A cysteine sits at the centre of this site on a CVNH domain-containing protein from Phyllobacteriaceae, offering its backbone to a strand of a 63-residue minibinder. All structures and effects described here are a model's predictions, and none has been checked by experiment.

Target sequence: MPAAAARFHAARLAGTLAVTTALFWLQAPAALAQDSLDGFRTPSGNIQCAFFDDTSVRCNIADKATPLPPRPKDCELDWGSDFGLDGTSRRGELLCVGDTIRGHYLVLPYGESFRRGSITCRSERTGVTCTNERGAGFALSRKEQRLF

Starting binder: MLREFRYIRVRLRNGRTFLFLHPDKLSYEVEGDTLYVYFDDKEYEFDLRDVRSYKYKLVYLNR

Backbone model:
Amino acid sequence: MPAAAARFHAARLAGTLAVTTALFWLQAPAALAQDSLDGFRTPSGNIQCAFFDDTSVRCNIADKATPLPPRPKDCELDWGSDFGLDGTSRRGELLCVGDTIRGHYLVLPYGESFRRGSITCRSERTGVTCTNERGAGFALSRKEQRLF
Amino acid sequence: MLREFRYIRVRLRNGRTFLFLHPDKLSYEVEGDTLYVYFDDKEYEFDLRDVRSYKYKLVYLNR
């Protein structure tokens, strides 16, 4: 009777427990939920930007010294302070929006840029400029909001 | 702190973009040629013939 066969029975049970531990790792991807939003704010917090994915950005500017553009007839939501761009945009746009993106974002210091996918935003003392790889975008400041 | 939001984007052929965002009171339905968006206990209707695209997803905002 080989004594080795009786001593290996405990090893088989230990191997089974190791397999159960491996299944634990399959339950942890919730922290990497798809479509995670990144964003930033200017040092003053006047302009805050959120990225909904690798190809789109929405910025809000709270304090403007300029009149609001005319509300379109088909916009029953909020109008005048939210600007958008995606990677296929030929021009930055004013958005018709149903809630706010404002929140607790890390500061993007003046002179620095934030890139997500095909979109780059630059923070300056004068405001924020976001552009896509097509050269389309918007530039936001208290004194002027430009679409291009 | 990241919070989960429902997100709908409707792009019209005329170039207008609508963004709907809400933690739980946001849904949609297509019936015939109409897209219905239910937002904050209100209903918004879009004629699909005027819609270039629409998208629903979950997003996370630091609010």

In the starting design, which is the first lead, the binder's second strand pairs with target Cys96 and Gly98. Its sixth strand runs past target Phe52 and Asp53, and its tail meets the target loop from Asp99 to His104. Edited residues always belong to the binder.

## Variant 1: positions 7 and 57

What follows from Tyr7→Phe in the first strand and Lys57→Gln in the sixth?

The modelled interaction gets weaker. Either ring at position 7 rests against target Phe52. Gln57 keeps the hydrogen bond to that residue's backbone but, being neutral, loses the salt bridge to target Asp53. The lost charge may contribute, although the two edits cannot be separated here.

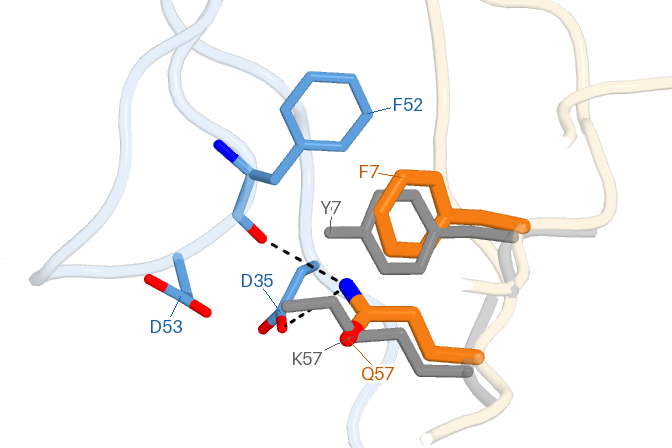
Lys57→Gln and Tyr7→Phe, with old side chains in gray, new ones in orange, and target Asp35, Phe52 and Asp53 in blue. Only one of the repeated predictions is pictured each time, with dashes for its possible hydrogen bonds; a bond that most other predictions lack is treated as absent in the text.

## Variant 2: positions 16 and 17

How does the pairing strand respond to Arg16→Leu and Thr17→Tyr?

This variant is less likely to bind, by the model. In the current lead, Arg16 forms a salt bridge with target Asp74, while Thr17 hydrogen-bonds to target Glu93 and touches Leu95. The variant cannot be placed reliably on the target, so there are no new contacts to explain the result.

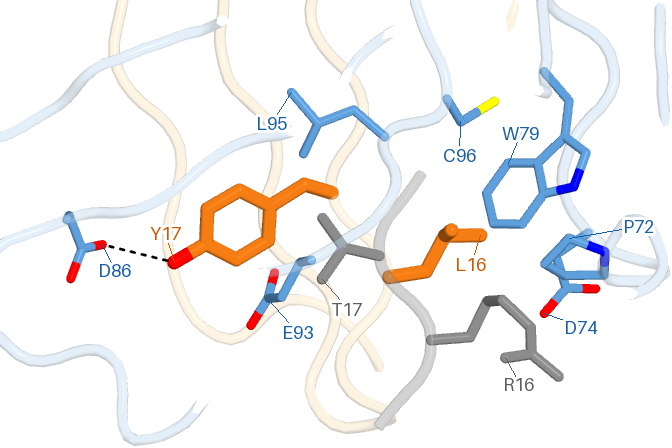
Thr17→Tyr and Arg16→Leu near target Pro72, Asp74, Glu93 and Leu95.

## Variant 3: positions 8 and 18

What is the effect of two smaller hydrophobic side chains, Ile8→Val and Phe18→Ile?

The pair is predicted to boost binding greatly, and this variant becomes the current lead. Position 8 has no lasting target contact in either form. On the pairing strand, Phe18 touches target Asp74 and Cys96, whereas Ile18 touches only Cys96. Binder Leu12 now reaches target Asp74 and binder Arg16 reaches target Trp79, while binder Leu21 leaves target Asp99. Removing the ring may let its neighbours settle closer.

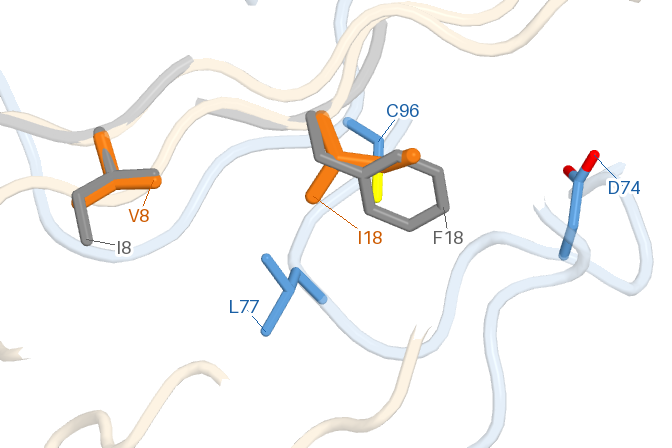
Phe18→Ile and Ile8→Val, with the old binder laid onto the new pose beside target Asp74, Leu77 and Cys96.

## Variant 4: positions 7 and 19

What happens when Tyr7→Phe comes with Leu19→Glu?

The modelled interaction gets stronger, and both edits are carried forward. Phe7 stays against target Phe52. Glu19 preserves the backbone bonds to target Cys96 and Gly98 and adds a salt bridge to target Arg58, while binder Arg9 gains a hydrogen bond to target Ser56. Giving the target's arginine an acidic partner is a plausible source of the gain.

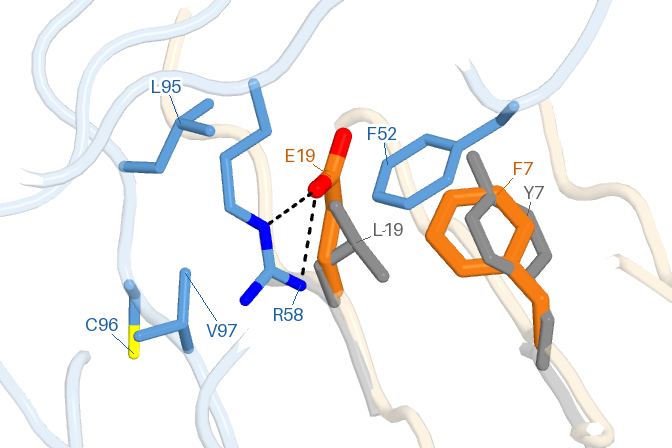
Leu19→Glu and Tyr7→Phe with target Phe52, Arg58 and Leu95.

## Variant 5: positions 14 and 17

Where do Asn14→Arg, in a loop, and Thr17→Phe take the design?

It becomes far less likely to bind, by the model. Arg14 gives up the hydrogen bond to target Asp74 and finds no stable partner. Phe17 spreads over target Gly84, Leu85 and Asp86, but has no hydroxyl and bonds to target Glu93 through its backbone. Binder Arg16 also loses its packing against target Asp74 and Trp79, suggesting that the new contacts come at the expense of the surrounding fit.

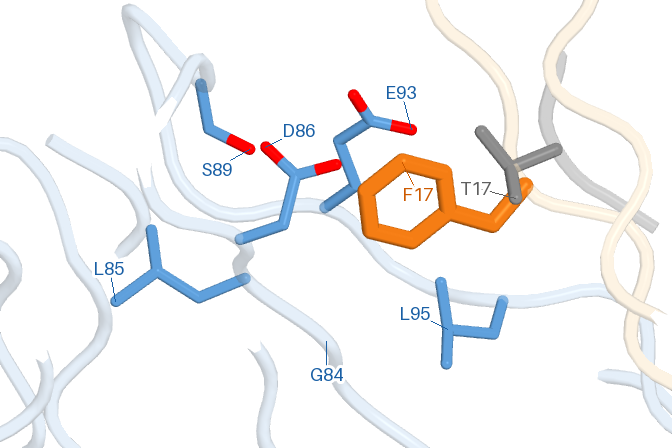
Thr17→Phe among target Gly84, Leu85, Asp86, Glu93 and Leu95.

## Variant 6: positions 18 and 19

What do Ile18→Tyr and Glu19→Ile do in the middle of the pairing strand?

They are predicted to diminish binding sharply. Tyr18 adds contacts with target Asp74 and Leu77, including a hydrogen bond to the Asp74 backbone. Ile19 lies against target Leu95 but cannot form the salt bridge to Arg58, and binder Arg9 lets go of target Ser56. Renewed bulk, lost charge or both could be responsible.

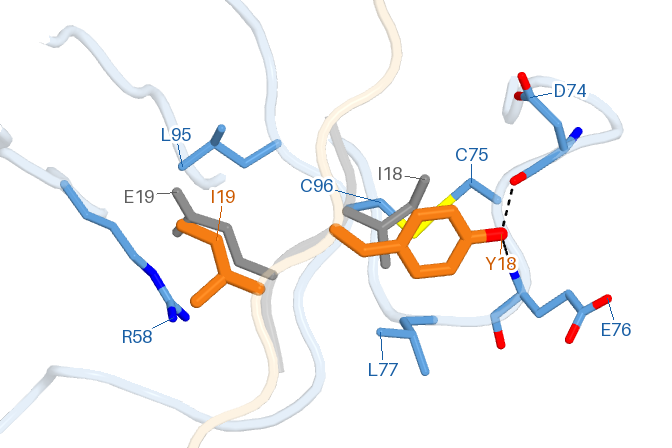
Glu19→Ile and Ile18→Tyr near target Arg58, Asp74, Leu77 and Leu95.

## Variant 7: positions 15 and 21

How do Gly15→Lys and Leu21→Thr, toward opposite ends of that strand, fare?

The modelled interaction gets much weaker. Position 15 only grazes target Glu93, before and after. Thr21 gains contact with target Phe52 and a side-chain hydrogen bond to the Gly98 backbone, yet binder Lys57 loses its bonds to target Phe52 and Asp53. Glycine may also permit a backbone shape at position 15 that lysine resists.

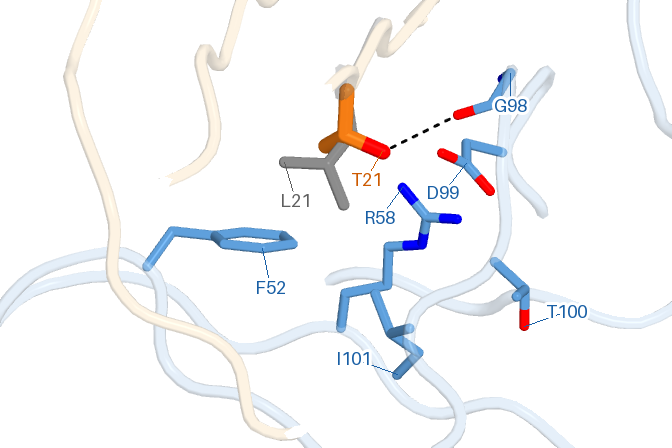
Leu21→Thr beside target Phe52, Gly98 and Asp99.

## Variant 8: positions 19 and 62

What comes of Glu19→Val together with Asn62→Ala in the tail?

The variant is less likely to bind, by the model. Val19 maintains the strand pairing without the salt bridge to target Arg58, and binder Arg9 again loses target Ser56. Ala62 retains the backbone bond to target His104 but loses the side-chain contacts there. Both edits remove polar interactions, which may account for the decline.

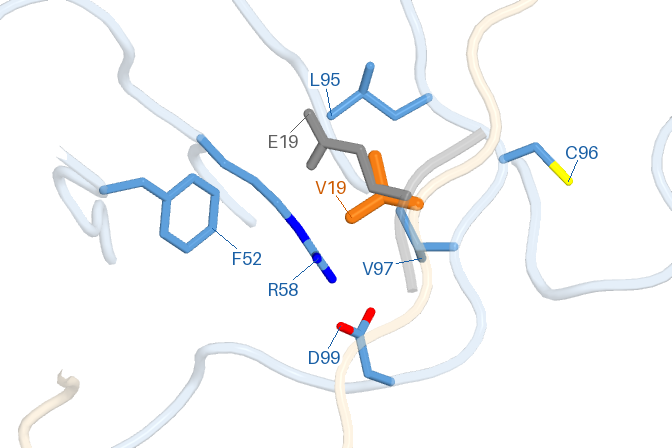
Glu19→Val with target Arg58, Leu95 and Cys96.

## Variant 9: positions 18 and 57

What does the model make of Ile18→Val with Lys57→Gln?

Predicted binding is about the same, so the current lead stays. Val18 still touches target Cys96. Gln57 keeps its bond to the target Phe52 backbone and replaces the salt bridge to Asp53 with a hydrogen bond. That substitute bond is absent in variant 1, which might explain why glutamine seems acceptable here.

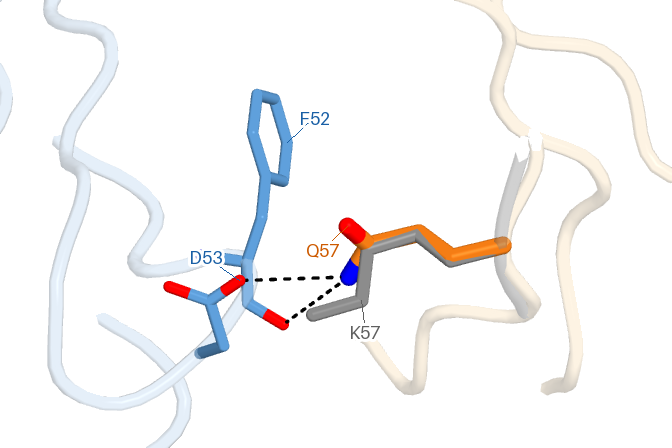
Lys57→Gln next to target Phe52 and Asp53.

## Variant 10: positions 19 and 59

How does Glu19→Val turn out alongside Val59→Tyr in the sixth strand?

The combination is predicted to diminish binding greatly. Tyr59 keeps contact with target Phe52, reaches Leu37 and hydrogen-bonds to Asp53, but binder Lys57 and Leu61 both lose their links to Phe52. The salt bridge to target Arg58 disappears too. The larger ring perhaps displaces its neighbours, compounding the loss of the acid.

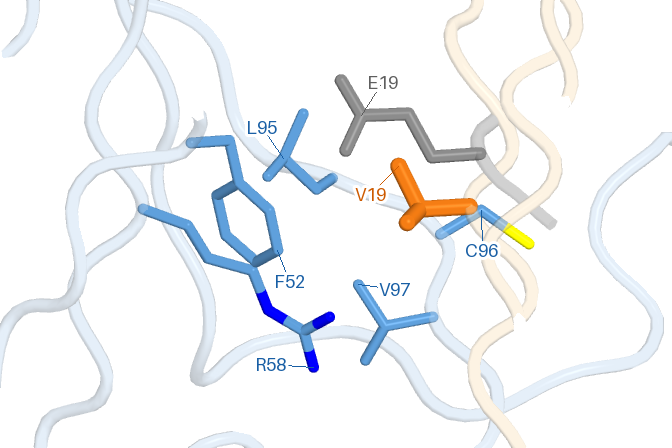
Glu19→Val near target Phe52, Arg58 and Val97.

## Variant 11: positions 16 and 62

What results from shortening two side chains with Arg16→Val and Asn62→Ser?

The variant is more likely to bind, by the model, and takes over as the current lead. Val16 retains only the contact with target Pro72, giving up Trp79 and the salt bridge to Asp74. Ser62 keeps the backbone bond to target His104 and engages target Asp38 through both hydroxyl and backbone. Binder Glu19 also gains contact with target Leu95. The bonds to Asp38 may drive the gain, and the arginine's salt bridge appears dispensable.

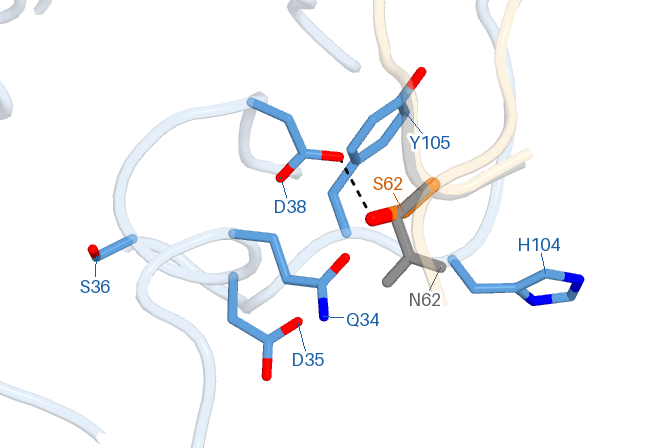
Asn62→Ser with target Asp38, His104 and Tyr105.

## Variant 12: positions 17 and 63

What if Thr17→Met accompanies a charge reversal at the C-terminus, Arg63→Asp?

The modelled interaction gets far weaker. Met17 still touches target Leu95 but loses the hydrogen bond to Glu93. Arg63 forms a salt bridge with target Asp99 and lies along Thr100 and Ile101, whereas Asp63 merely brushes target His104. Other bonds go too, including the one from binder Arg11 to target Asp86. A short acid is probably a poor match for a loop that carries its own aspartate.

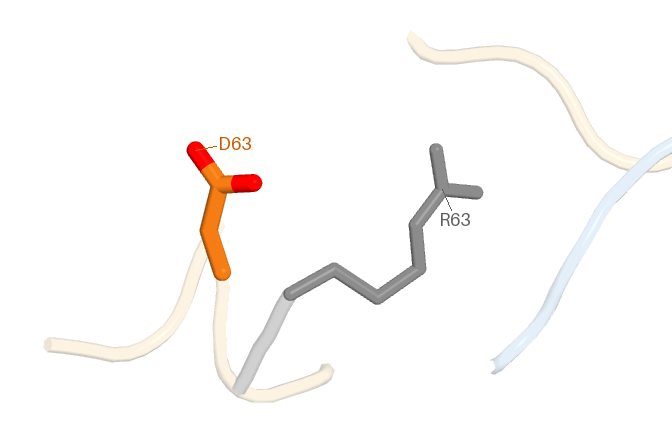
Arg63→Asp, with the old binder laid onto the new pose and no target residue near enough to draw.

## Variant 13: positions 11 and 15

How are two new tyrosines, Arg11→Tyr and Gly15→Tyr, received?

They are predicted to diminish binding. From the first strand, Arg11 forms salt bridges with target Asp86 and Glu93, while Tyr11 offers only a hydrogen bond to Asp86. Tyr15, like glycine, hardly meets target Glu93. This acidic patch plausibly prefers a positive partner, though losing the glycine may matter as well.

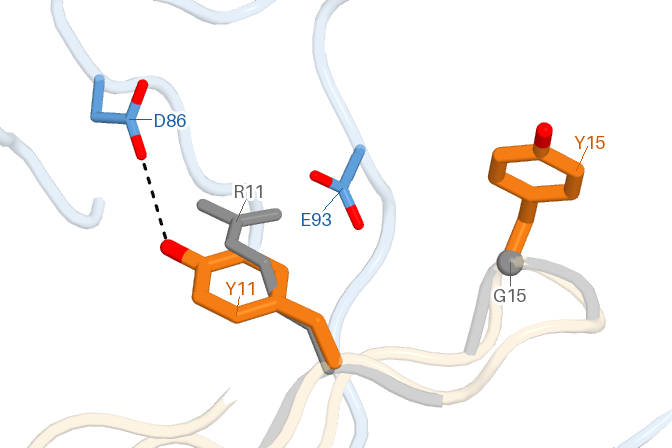
Arg11→Tyr and Gly15→Tyr beside target Asp86 and Glu93.

## Variant 14: positions 57 and 63

What happens with Lys57→Tyr and Arg63→Tyr?

By the model, this variant is much less likely to bind. Tyr57 trades the salt bridge to target Asp53 for contact with Phe52. Tyr63 leaves target Asp99, Thr100 and Ile101, and binder Ser62 loses its side-chain bond to target Asp38. Aromatic surface seems a poor substitute for positive charge among these aspartates.

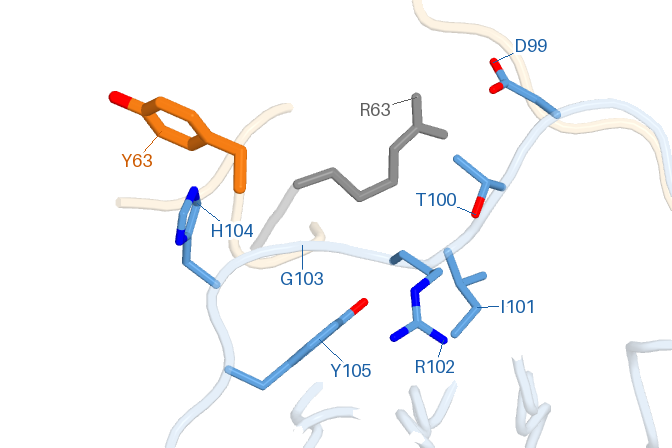
Arg63→Tyr by the target loop from Asp99 to Tyr105.

## Variant 15: positions 15 and 21

What do two added arginines, Gly15→Arg and Leu21→Arg, bring?

The modelled interaction gets much weaker. Arg15 remains at the fringe of target Glu93. Arg21 forms a salt bridge with target Asp99 and contacts Phe52, Thr100 and Ile101, but its backbone no longer pairs with Gly98. The binder shifts, with Leu2 and Ser62 losing contacts to target Asp38 and Leu61 leaving target Phe52. Making room for the long side chain may unseat the wider interface.

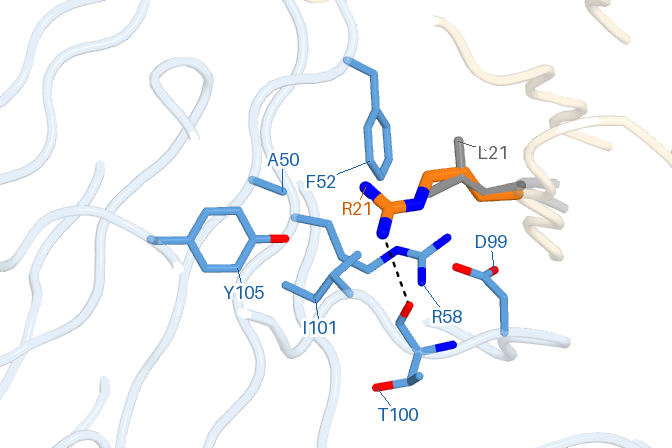
Leu21→Arg, with the old binder laid onto the new pose near target Phe52, Asp99, Thr100 and Ile101.

## Variant 16: positions 19 and 63

How does the design respond to Glu19→Gln and Arg63→Tyr?

These edits are predicted to diminish binding. Gln19 reaches target Arg58 with a hydrogen bond in place of a salt bridge. Tyr63 loses the arginine's hold on target Asp99, Thr100 and Ile101 and only skims Gly103 and His104. Either missing charge pair could explain the drop.

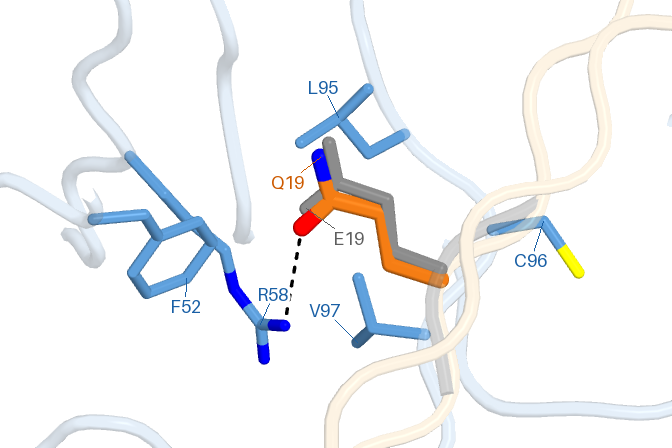
Glu19→Gln with target Arg58, Leu95 and Cys96.

## Variant 17: positions 2 and 11

What is the outcome of Leu2→Glu, near the N-terminus, and Arg11→Lys?

The modelled interaction is essentially unchanged, and neither edit is kept. Glu2 still touches target Asp38 despite their like charges. Lys11 holds the salt bridge to target Asp86 but not the one to Glu93, suggesting that a positive charge reaching Asp86 may be enough.

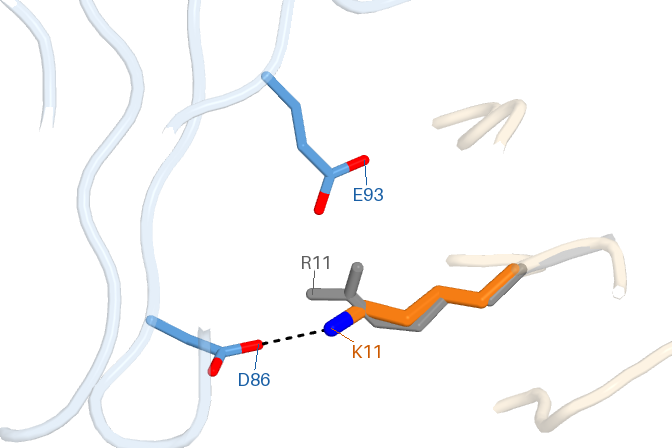
Arg11→Lys near target Asp86 and Glu93.

## Variant 18: positions 57 and 61

What follows from enlarging two sixth-strand residues with Lys57→Arg and Leu61→Phe?

The variant is less likely to bind, by the model. Arg57 preserves the salt bridge to target Asp53, and Phe61 extends beyond target Phe52 to Asp38, Ala50, Ile101 and Tyr105. The contacts do not explain the decline.

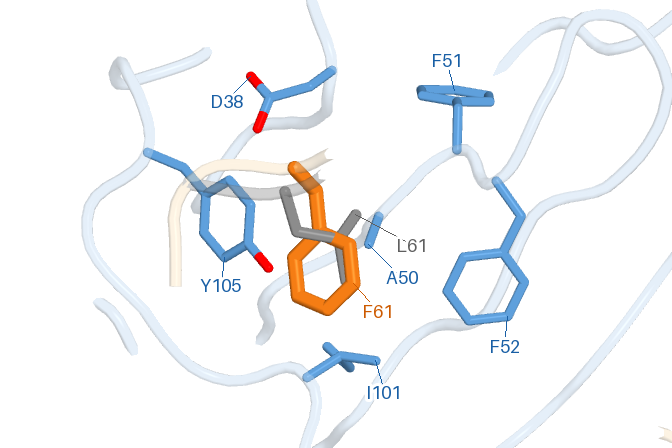
Leu61→Phe among target Asp38, Ala50, Phe52, Ile101 and Tyr105.

## Variant 19: positions 20 and 38

What does adding one hydroxyl and removing another, through Phe20→Tyr and Tyr38→Phe, do?

Predicted binding holds about level, and the current lead is retained. Either ring at position 20 leans on target Leu77, and binder position 38, in the fourth strand, makes no persistent contact. Binder Tyr44 picks up target Glu76 with no evident benefit.

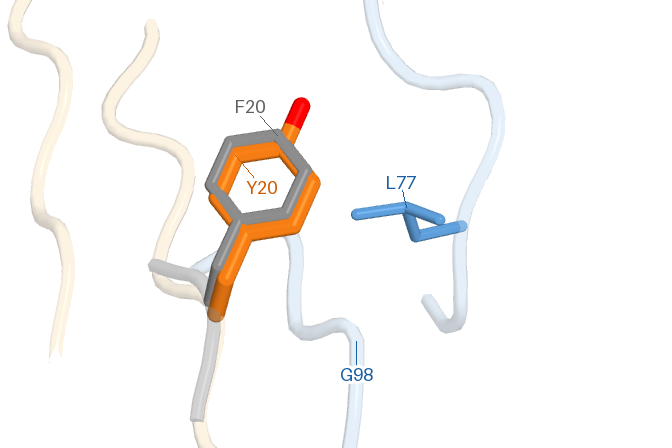
Phe20→Tyr beside target Leu77 and Gly98.

## What the predictions favor

The best design overall is variant 11, which carries Tyr7→Phe, Ile8→Val, Arg16→Val, Phe18→Ile, Leu19→Glu and Asn62→Ser. By the model, it is far more likely to bind than the starting design.

Final binder: MLREFRFVRVRLRNGVTIEFLHPDKLSYEVEGDTLYVYFDDKEYEFDLRDVRSYKYKLVYLSR

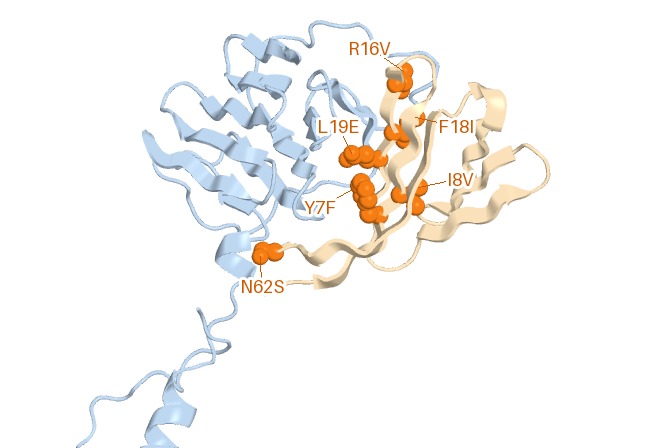
The whole final complex, with the target in pale blue, the binder in pale orange and the side chains that differ from the start as orange spheres.

Because the edits come in pairs, preferences at single positions are inferences. The predictions favor a binder strand whose positions 17, 19 and 21 pair with the backbone of target Cys96 and Gly98. Along it, they favor a small hydroxyl-bearing threonine at 17 for target Glu93, a compact branched residue at 18, and glutamate at 19 for target Arg58. Either phenylalanine or tyrosine at 20 can cover target Leu77.

Around that strand, the target's acids are best met by a positive residue at binder position 11 for Asp86, arginine at 63 for Asp99, serine at 62 for Asp38, and lysine at 57 for Asp53, where glutamine is tolerated in one setting. Hydrophobic binder residues at 7, 59 and 61 surround target Phe52.

The predictions disfavor bulky residues at binder positions 17 and 18, removal of the charge at 19 or 63, and the tested replacements of Gly15 and Leu21 together. Larger side chains at 17, 18, 21, 59 and 61 can touch more of the target, yet they appear in variants with weaker modelled binding, so added contact alone is a poor guide at this site.